Engineer: The target is an F5/8 type C domain-containing protein from Terriglobia, possibly just one domain of it: MAPAFLLPESTAREGGQGPEFRLDAHTRQPLLLTLGINRILEQESLEVSVWGSCDGKEWRPLVAFPPKSYCGKYHLTLDLARHSDVAMLRAQWTMSRWDQDRPQPLFGFYVYAEELQLHVAGAA

The starting binder is a nanobody, numbered sequentially rather than by an antibody scheme: EVQLVESGGGVVQPGGSLRLSCVASRIDYTLLLIAWYRQTPGNQRDWLATIWLSRGTYYADSVKGRFTVSRDNAKNTVYLQMNSLRPEDTALYYCRDVAYDYWGQGTLVTVSS

Backbone model:
Amino acid sequence: MAPAFLLPESTAREGGQGPEFRLDAHTRQPLLLTLGINRILEQESLEVSVWGSCDGKEWRPLVAFPPKSYCGKYHLTLDLARHSDVAMLRAQWTMSRWDQDRPQPLFGFYVYAEELQLHVAGAA
Amino acid sequence: EVQLVESGGGVVQPGGSLRLSCVASRIDYTLLLIAWYRQTPGNQRDWLATIWLSRGTYYADSVKGRFTVSRDNAKNTVYLQMNSLRPEDTALYYCRDVAYDYWGQGTLVTVSS
């Protein structure tokens, strides 16, 4: 699979979900997922997870980033071998408010995926 | 390491109800994105429901309308309310924190007349 954005750089003020991303049929290597947060306007938490589906109708959670309140790049590994029925991925996100009296939050962020190249020692 | 602990399983007649609970083994760990699964012998775990820290919820079609996931953040506890139970709901029920891939050991639910 070529490296790609599951969610291109976006600005959000509320929860949402990204587009469907179809996995190529030969993708069985673990994926390295990167959550990049470039902009935060208010002191809030961004909750980002990656969901999988076999048919685009039923979705289930695969992995999630812990809630983030700071700009930075955060990484997760998604082991697709544990999800052999999954044909497509989708990022989903929500926001936790710290104080209901504060202005609506704003996060600028993206979710990027690439194959994690593993060097496996030969089997004994 | 953190493990999750499920409780509330037991034996119930068809049409009955049970409430399962999910807590962390450590007092200093806050449950984040909790998903419930169930498993019968010889089968893979089936995803049932998920609740975010923000209390957003999602359900598999097989349990919509019968199961409700909720959380009490003051008690750091997630619940699965199971209503209108059927014999096919008999399974070992697990909670998982998806953020760190922490699992419990499961609680057994048996639905039989």

Where does it sit?

Analyst: Mostly across the target's strands. The binder's CDR2 covers target Glu47, Ser49, Trp51 and Thr94, while its framework Trp47 lies against target Trp51 and Pro61. CDR3 follows the target from Pro61 to Pro66 and reaches Arg82 in a helix. All structures and binding changes here are computed by a model, not measured.

Engineer: The first trial is Trp52→Phe in CDR2. The tryptophan packs against target Glu47, Ser49, Gln92 and Thr94.

Analyst: Predicted binding is much stronger, and this becomes the parent, the design that further mutations build on. Phe52 contacts target Glu47, Trp51 and Thr94, and binder Ser54 gains a hydrogen bond to Glu47. The smaller ring probably lets the loop settle better.

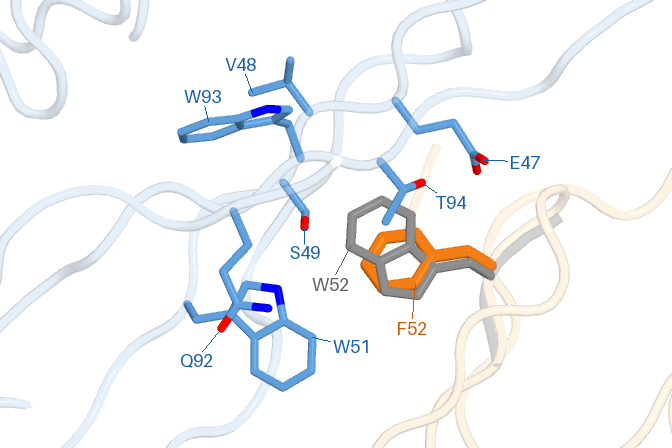
Trp52→Phe near target Glu47, Trp51 and Thr94, with the old side chain gray, the new one orange and target residues blue. Each close-up shows one of several predicted models, with close polar atoms joined by dashes; the discussion ignores those that don't recur across predictions.

Engineer: What about Phe52→His/Val98→Leu? Besides that ring, it changes a CDR3 valine resting on target Pro61, Val63 and Ala64.

Analyst: The pair ranks far worse. His52 keeps only target Thr94, Leu98 loses Ala64, and binder Ser54 gives up its new hydrogen bond. Either a more polar ring or a longer side chain at 98 could be responsible.

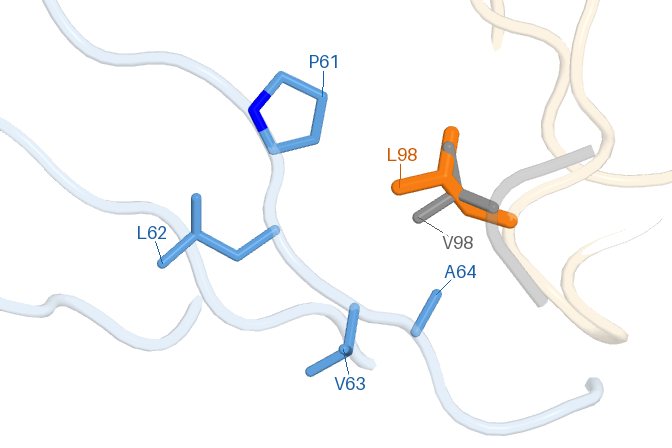
Val98→Leu beside target Pro61, Val63 and Ala64.

Engineer: And Asp101→Glu? This CDR3 aspartate forms a salt bridge with target Arg82.

Analyst: Predicted affinity decreases. Glu101 only grazes target Leu62, and the bridge is gone. The charge is the same, so the extra carbon likely misplaces the carboxylate.

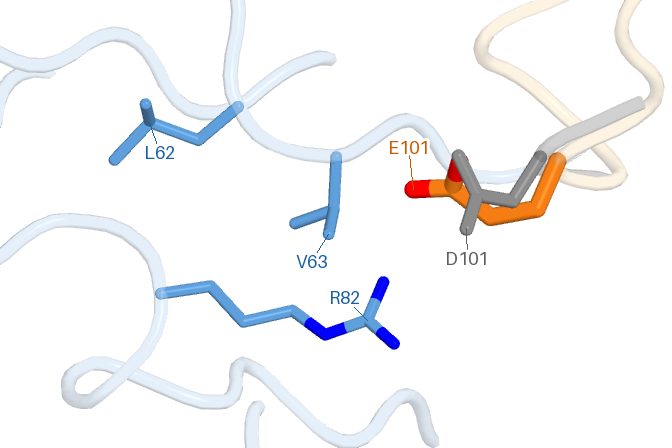
Asp101→Glu with target Leu62 and Arg82.

Engineer: Next is Ser54→Asn/Ala99→Tyr. The serine hydrogen-bonds to target Glu47 and Thr94 and touches Ser96, while the alanine sits on target Pro66.

Analyst: This is predicted to destabilize the complex severely. The model cannot place the binder reliably, so there are no contacts to interpret. Both side chains grow, and either might cause crowding.

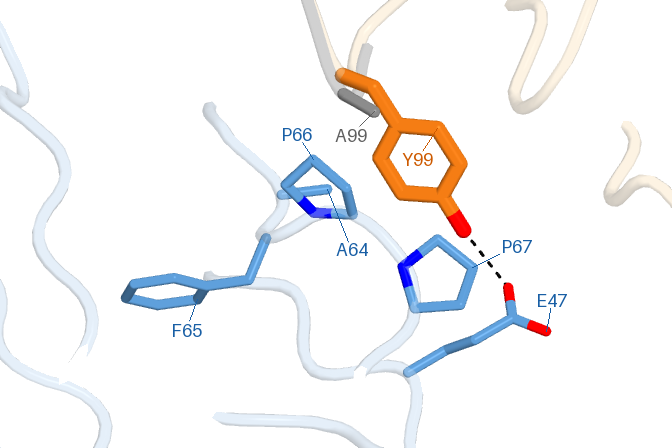
Ala99→Tyr near target Phe65, Pro66 and Pro67.

Engineer: How does Ser54→Gln/Tyr100→Arg fare? It replaces the same serine and a CDR3 ring lying against target Pro66.

Analyst: Predicted binding is far weaker, again without a dependable binding arrangement. Aromatic rings pair well with proline, so losing the tyrosine may matter, but the glutamine could contribute too.

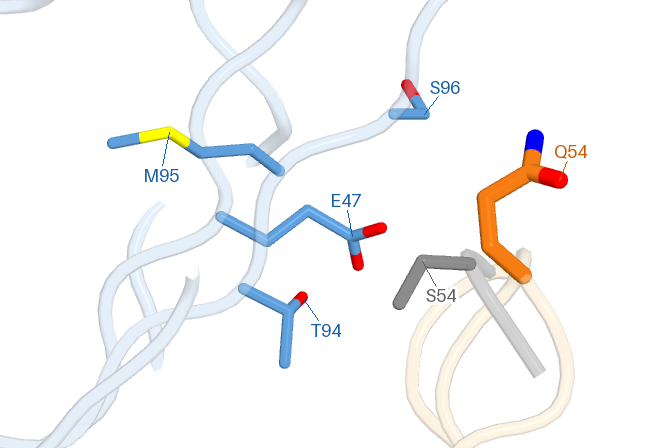
Ser54→Gln beside target Glu47, Thr94 and Ser96.

Engineer: Then Phe52→Lys/Ser54→Glu, at two positions that both contact target Glu47 and Thr94.

Analyst: It ranks worse. Lys52 lies against target Trp51 and Thr94 without pairing with Glu47, and Glu54 just brushes target Met95 and Arg97. Binder Leu53 also loses its backbone hydrogen bond to Glu47. Charge repulsion or the missing ring may loosen the loop.

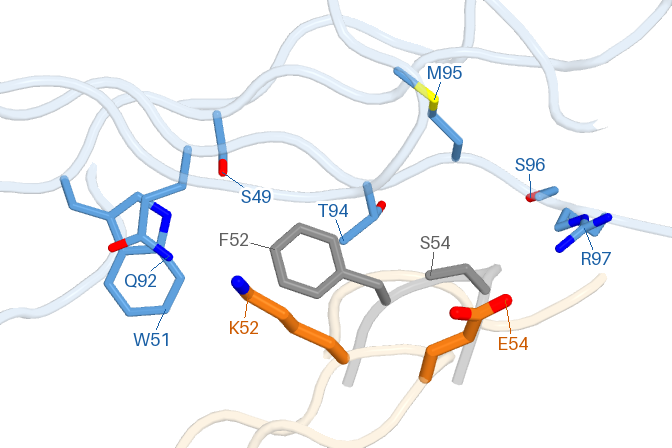
Phe52→Lys/Ser54→Glu with target Trp51, Thr94, Met95 and Arg97.

Engineer: What does Leu32→Gly/Ala99→Ser do? The CDR1 leucine covers target Pro66 and Pro67, and the alanine touches Pro66.

Analyst: The combination is predicted to be harmful. Gly32 makes no lasting contact, while Ser99 still reaches Pro66, and binder Ser54 loses a hydrogen bond to target Glu47. Uncovering the prolines is a plausible cost, though the serine's polarity may also count.

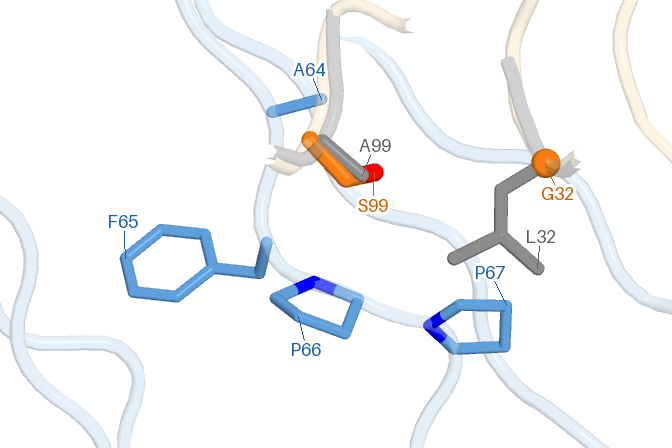
Leu32→Gly/Ala99→Ser near target Pro66 and Pro67.

Engineer: Now Ala99→Val, changing only that methyl group against target Pro66.

Analyst: Predicted affinity increases, and Val99 joins Phe52 in the parent. It keeps Pro66 and adds target Phe65. A compact, branched side chain seems to fill more of this nonpolar patch.

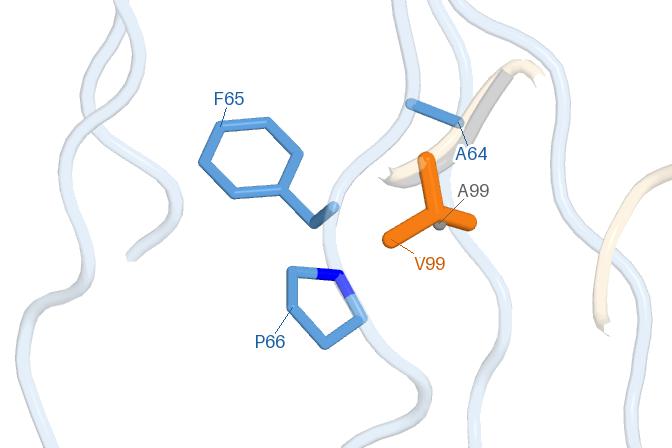
Ala99→Val beside target Ala64, Phe65 and Pro66.

Engineer: And Val98→Ala/Asp101→Asn? In this parent the valine contacts target Pro61 and Val63, while the aspartate is only loosely near Arg82.

Analyst: This ranks much worse. Ala98 hardly reaches target Val63 and Ala64, and Asn101 has no persistent partner. Binder Arg96 gains a hydrogen bond to the backbone of target Pro61, but that apparently cannot offset the combined loss of packing and charge.

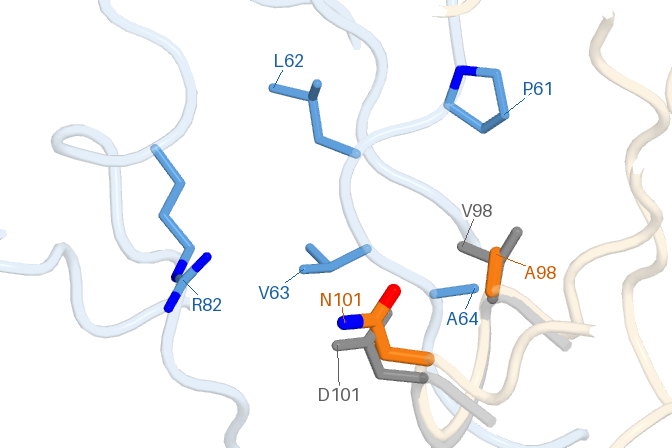
Val98→Ala/Asp101→Asn with target Pro61, Val63, Ala64 and Arg82.

Engineer: What about Ser54→Asn alone, at the serine bonded to target Glu47 and Thr94?

Analyst: Predicted binding is about unchanged, and the parent keeps serine. Asn54 only skims target Thr94, Met95 and Ser96, while binder Tyr58 gains a hydrogen bond to target Gln92. The serine's bonds appear replaceable, which casts suspicion on Tyr99 in the earlier pair.

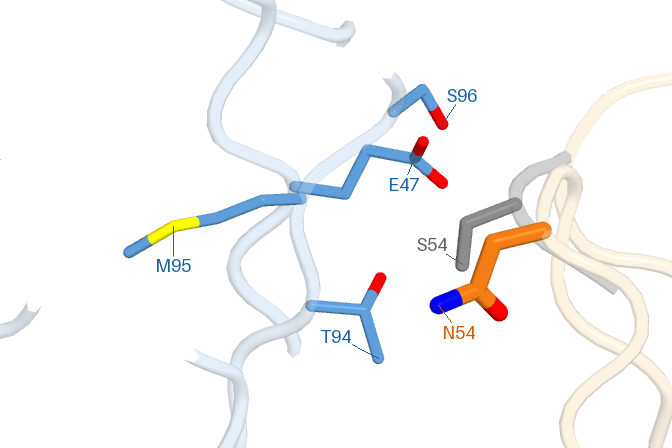
Ser54→Asn near target Glu47, Thr94, Met95 and Ser96.

Engineer: Next is Val99→Ser. The valine packs against target Phe65 and Pro66.

Analyst: Predicted binding is weaker. Ser99 makes only faint contact with target Ala64, Phe65 and Pro66. A small polar group probably leaves the patch underfilled.

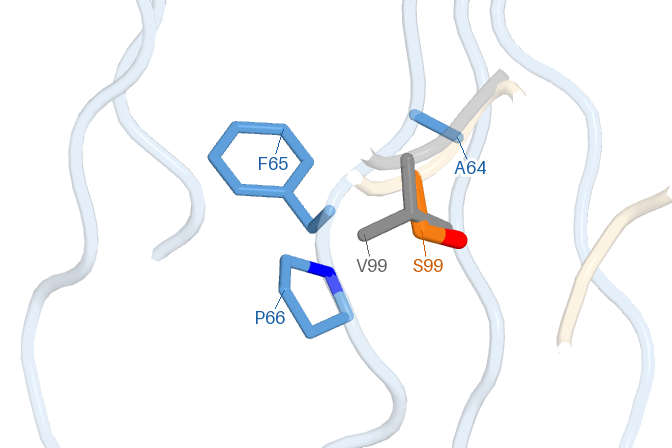
Val99→Ser beside target Ala64, Phe65 and Pro66.

Engineer: And Val99→Tyr, against those same two target residues?

Analyst: Predicted affinity decreases sharply, and no trustworthy pose emerges. Both variants carrying Tyr99 behave this way, suggesting room for valine but not for a large ring.

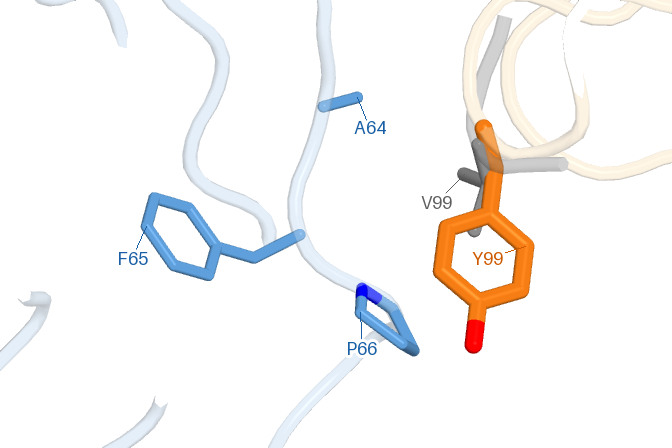
Val99→Tyr with target Ala64, Phe65 and Pro66.

Engineer: How about Val98→Pro? That valine rests on target Pro61 and Val63.

Analyst: It is predicted to be very harmful, leaving the binder's placement uncertain. Proline restricts the backbone and removes its amide hydrogen, so it may distort CDR3 where the loop runs along the target.

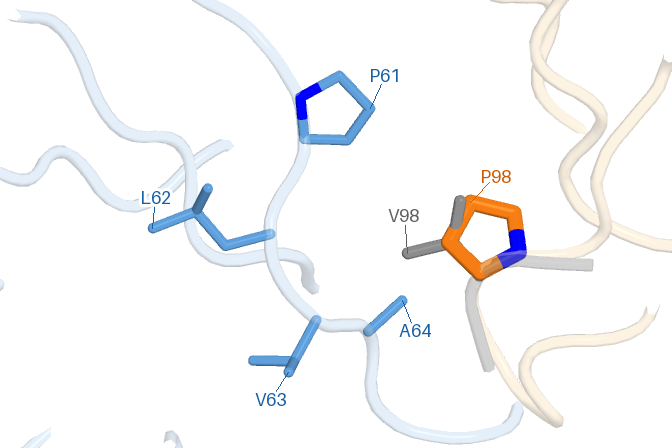
Val98→Pro near target Pro61, Val63 and Ala64.

Engineer: Then Leu32→Asn/Tyr58→Phe. The leucine touches target Pro67, and the CDR2 tyrosine lies on target Trp51.

Analyst: The pair ranks worse. Phe58 stays on Trp51, but Asn32 nearly loses Pro67. The polar replacement for leucine looks the likelier cause, though this trial cannot separate them.

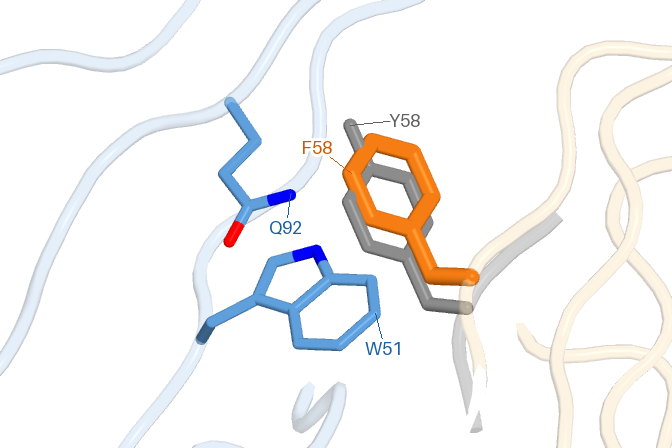
Tyr58→Phe beside target Trp51 and Gln92.

Engineer: What happens with Leu33→Ala/Gly56→Ala? The CDR1 leucine grazes target Ser49 and Ala64, and the CDR2 glycine has no regular contact.

Analyst: Together they are predicted to stabilize the complex, and both enter the parent. Ala33 has no stable contact, while Ala56 packs against target Thr94. Binder Phe52 gains target Ser49, Ser54 adds packing on Thr94, and Val99 reaches Ala64, although binder Thr50 leaves Trp51 and binder Asp61 loses a backbone hydrogen bond to Glu58. Less bulk at 33 may allow closer seating, or the methyl at 56 may steady CDR2; neither mutation is isolated.

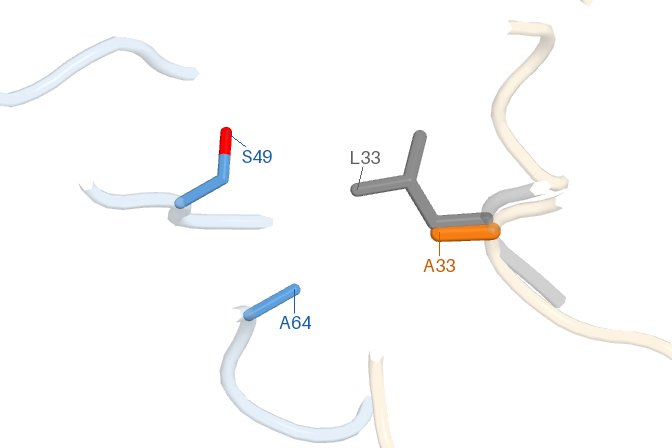
Leu33→Ala near target Ser49 and Ala64.

Engineer: And Tyr58→Phe by itself, with the tyrosine still on target Trp51?

Analyst: It is predicted to be harmless but brings no gain, so tyrosine stays. Phe58 keeps Trp51 and picks up target Thr94, while binder Phe52 and Ser54 lose packing there. The hydroxyl seems dispensable, which points further toward Asn32 in the earlier pair.

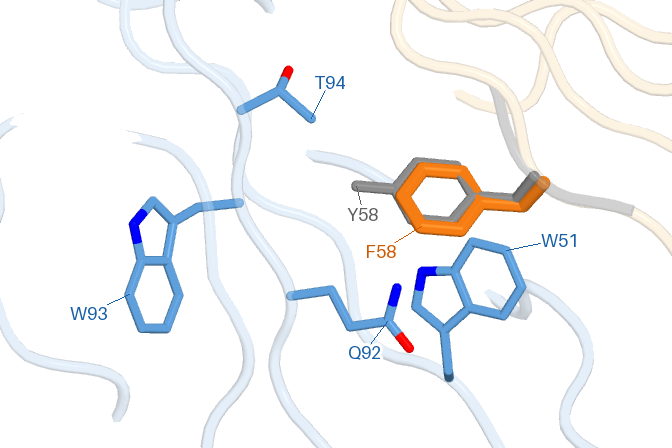
Tyr58→Phe with target Trp51, Gln92 and Thr94.

Engineer: What about Asp101→Tyr? In this parent the aspartate forms its salt bridge with target Arg82.

Analyst: Predicted affinity decreases. Tyr101 only brushes target Leu62 and Arg82. As with glutamate, the larger side chain seems unable to replace a short, well-placed carboxylate.

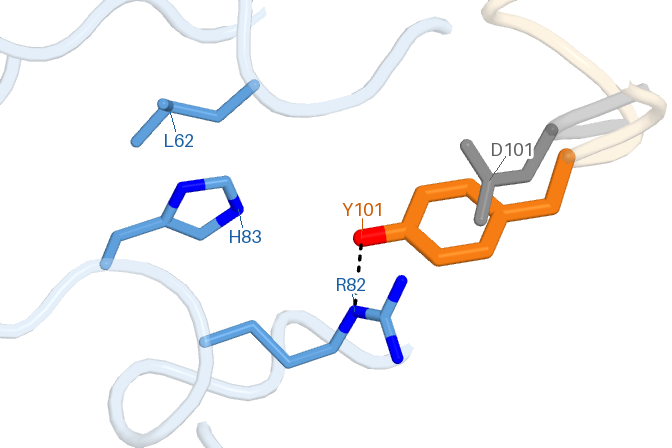
Asp101→Tyr near target Leu62 and Arg82.

Engineer: Which design comes out best overall?

Analyst: The one carrying Leu33→Ala/Trp52→Phe/Gly56→Ala/Ala99→Val. It ranks far better than the start, and its modelled interface is confident.

Its sequence is: EVQLVESGGGVVQPGGSLRLSCVASRIDYTLLAIAWYRQTPGNQRDWLATIFLSRATYYADSVKGRFTVSRDNAKNTVYLQMNSLRPEDTALYYCRDVVYDYWGQGTLVTVSS

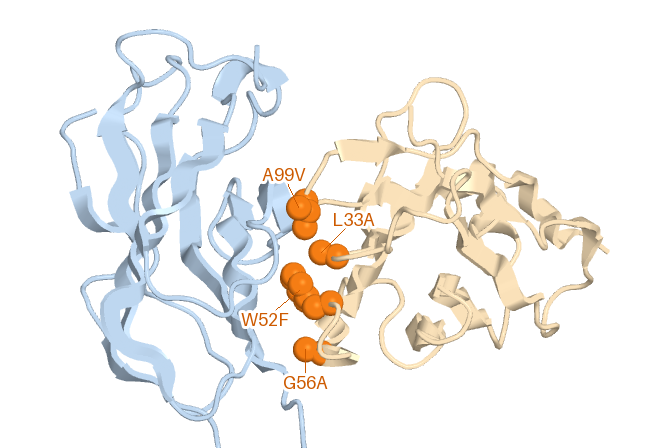
The whole final complex, with the target pale blue, the binder pale orange and the side chains that differ from the start as orange spheres.

Engineer: So what does this target want from a binder?

Analyst: The predictions favor closely sized nonpolar side chains on two patches. Around target Trp51 and Thr94, that means phenylalanine at binder position 52 rather than tryptophan, with either tyrosine or phenylalanine at 58 and the unvaried Trp47 alongside. Alanines at 33 and 56 are favored as a pair. Position 54 accepts serine or asparagine.

Along target Val63 to Pro67, they favor valines at binder positions 98 and 99, with Tyr100 and Leu32 over the prolines, though those last two change only in paired mutations. At the edge, binder Asp101 suits target Arg82, and binder Arg96 hydrogen-bonds to the backbone of target Leu62.

The predictions argue against proline at 98, serine or tyrosine in place of Val99, and glutamate or tyrosine at 101. On the weaker evidence of paired mutations, they also discourage histidine or lysine at 52, glutamine or glutamate at 54, resizing Val98, and giving up the nonpolar cover over the target's prolines.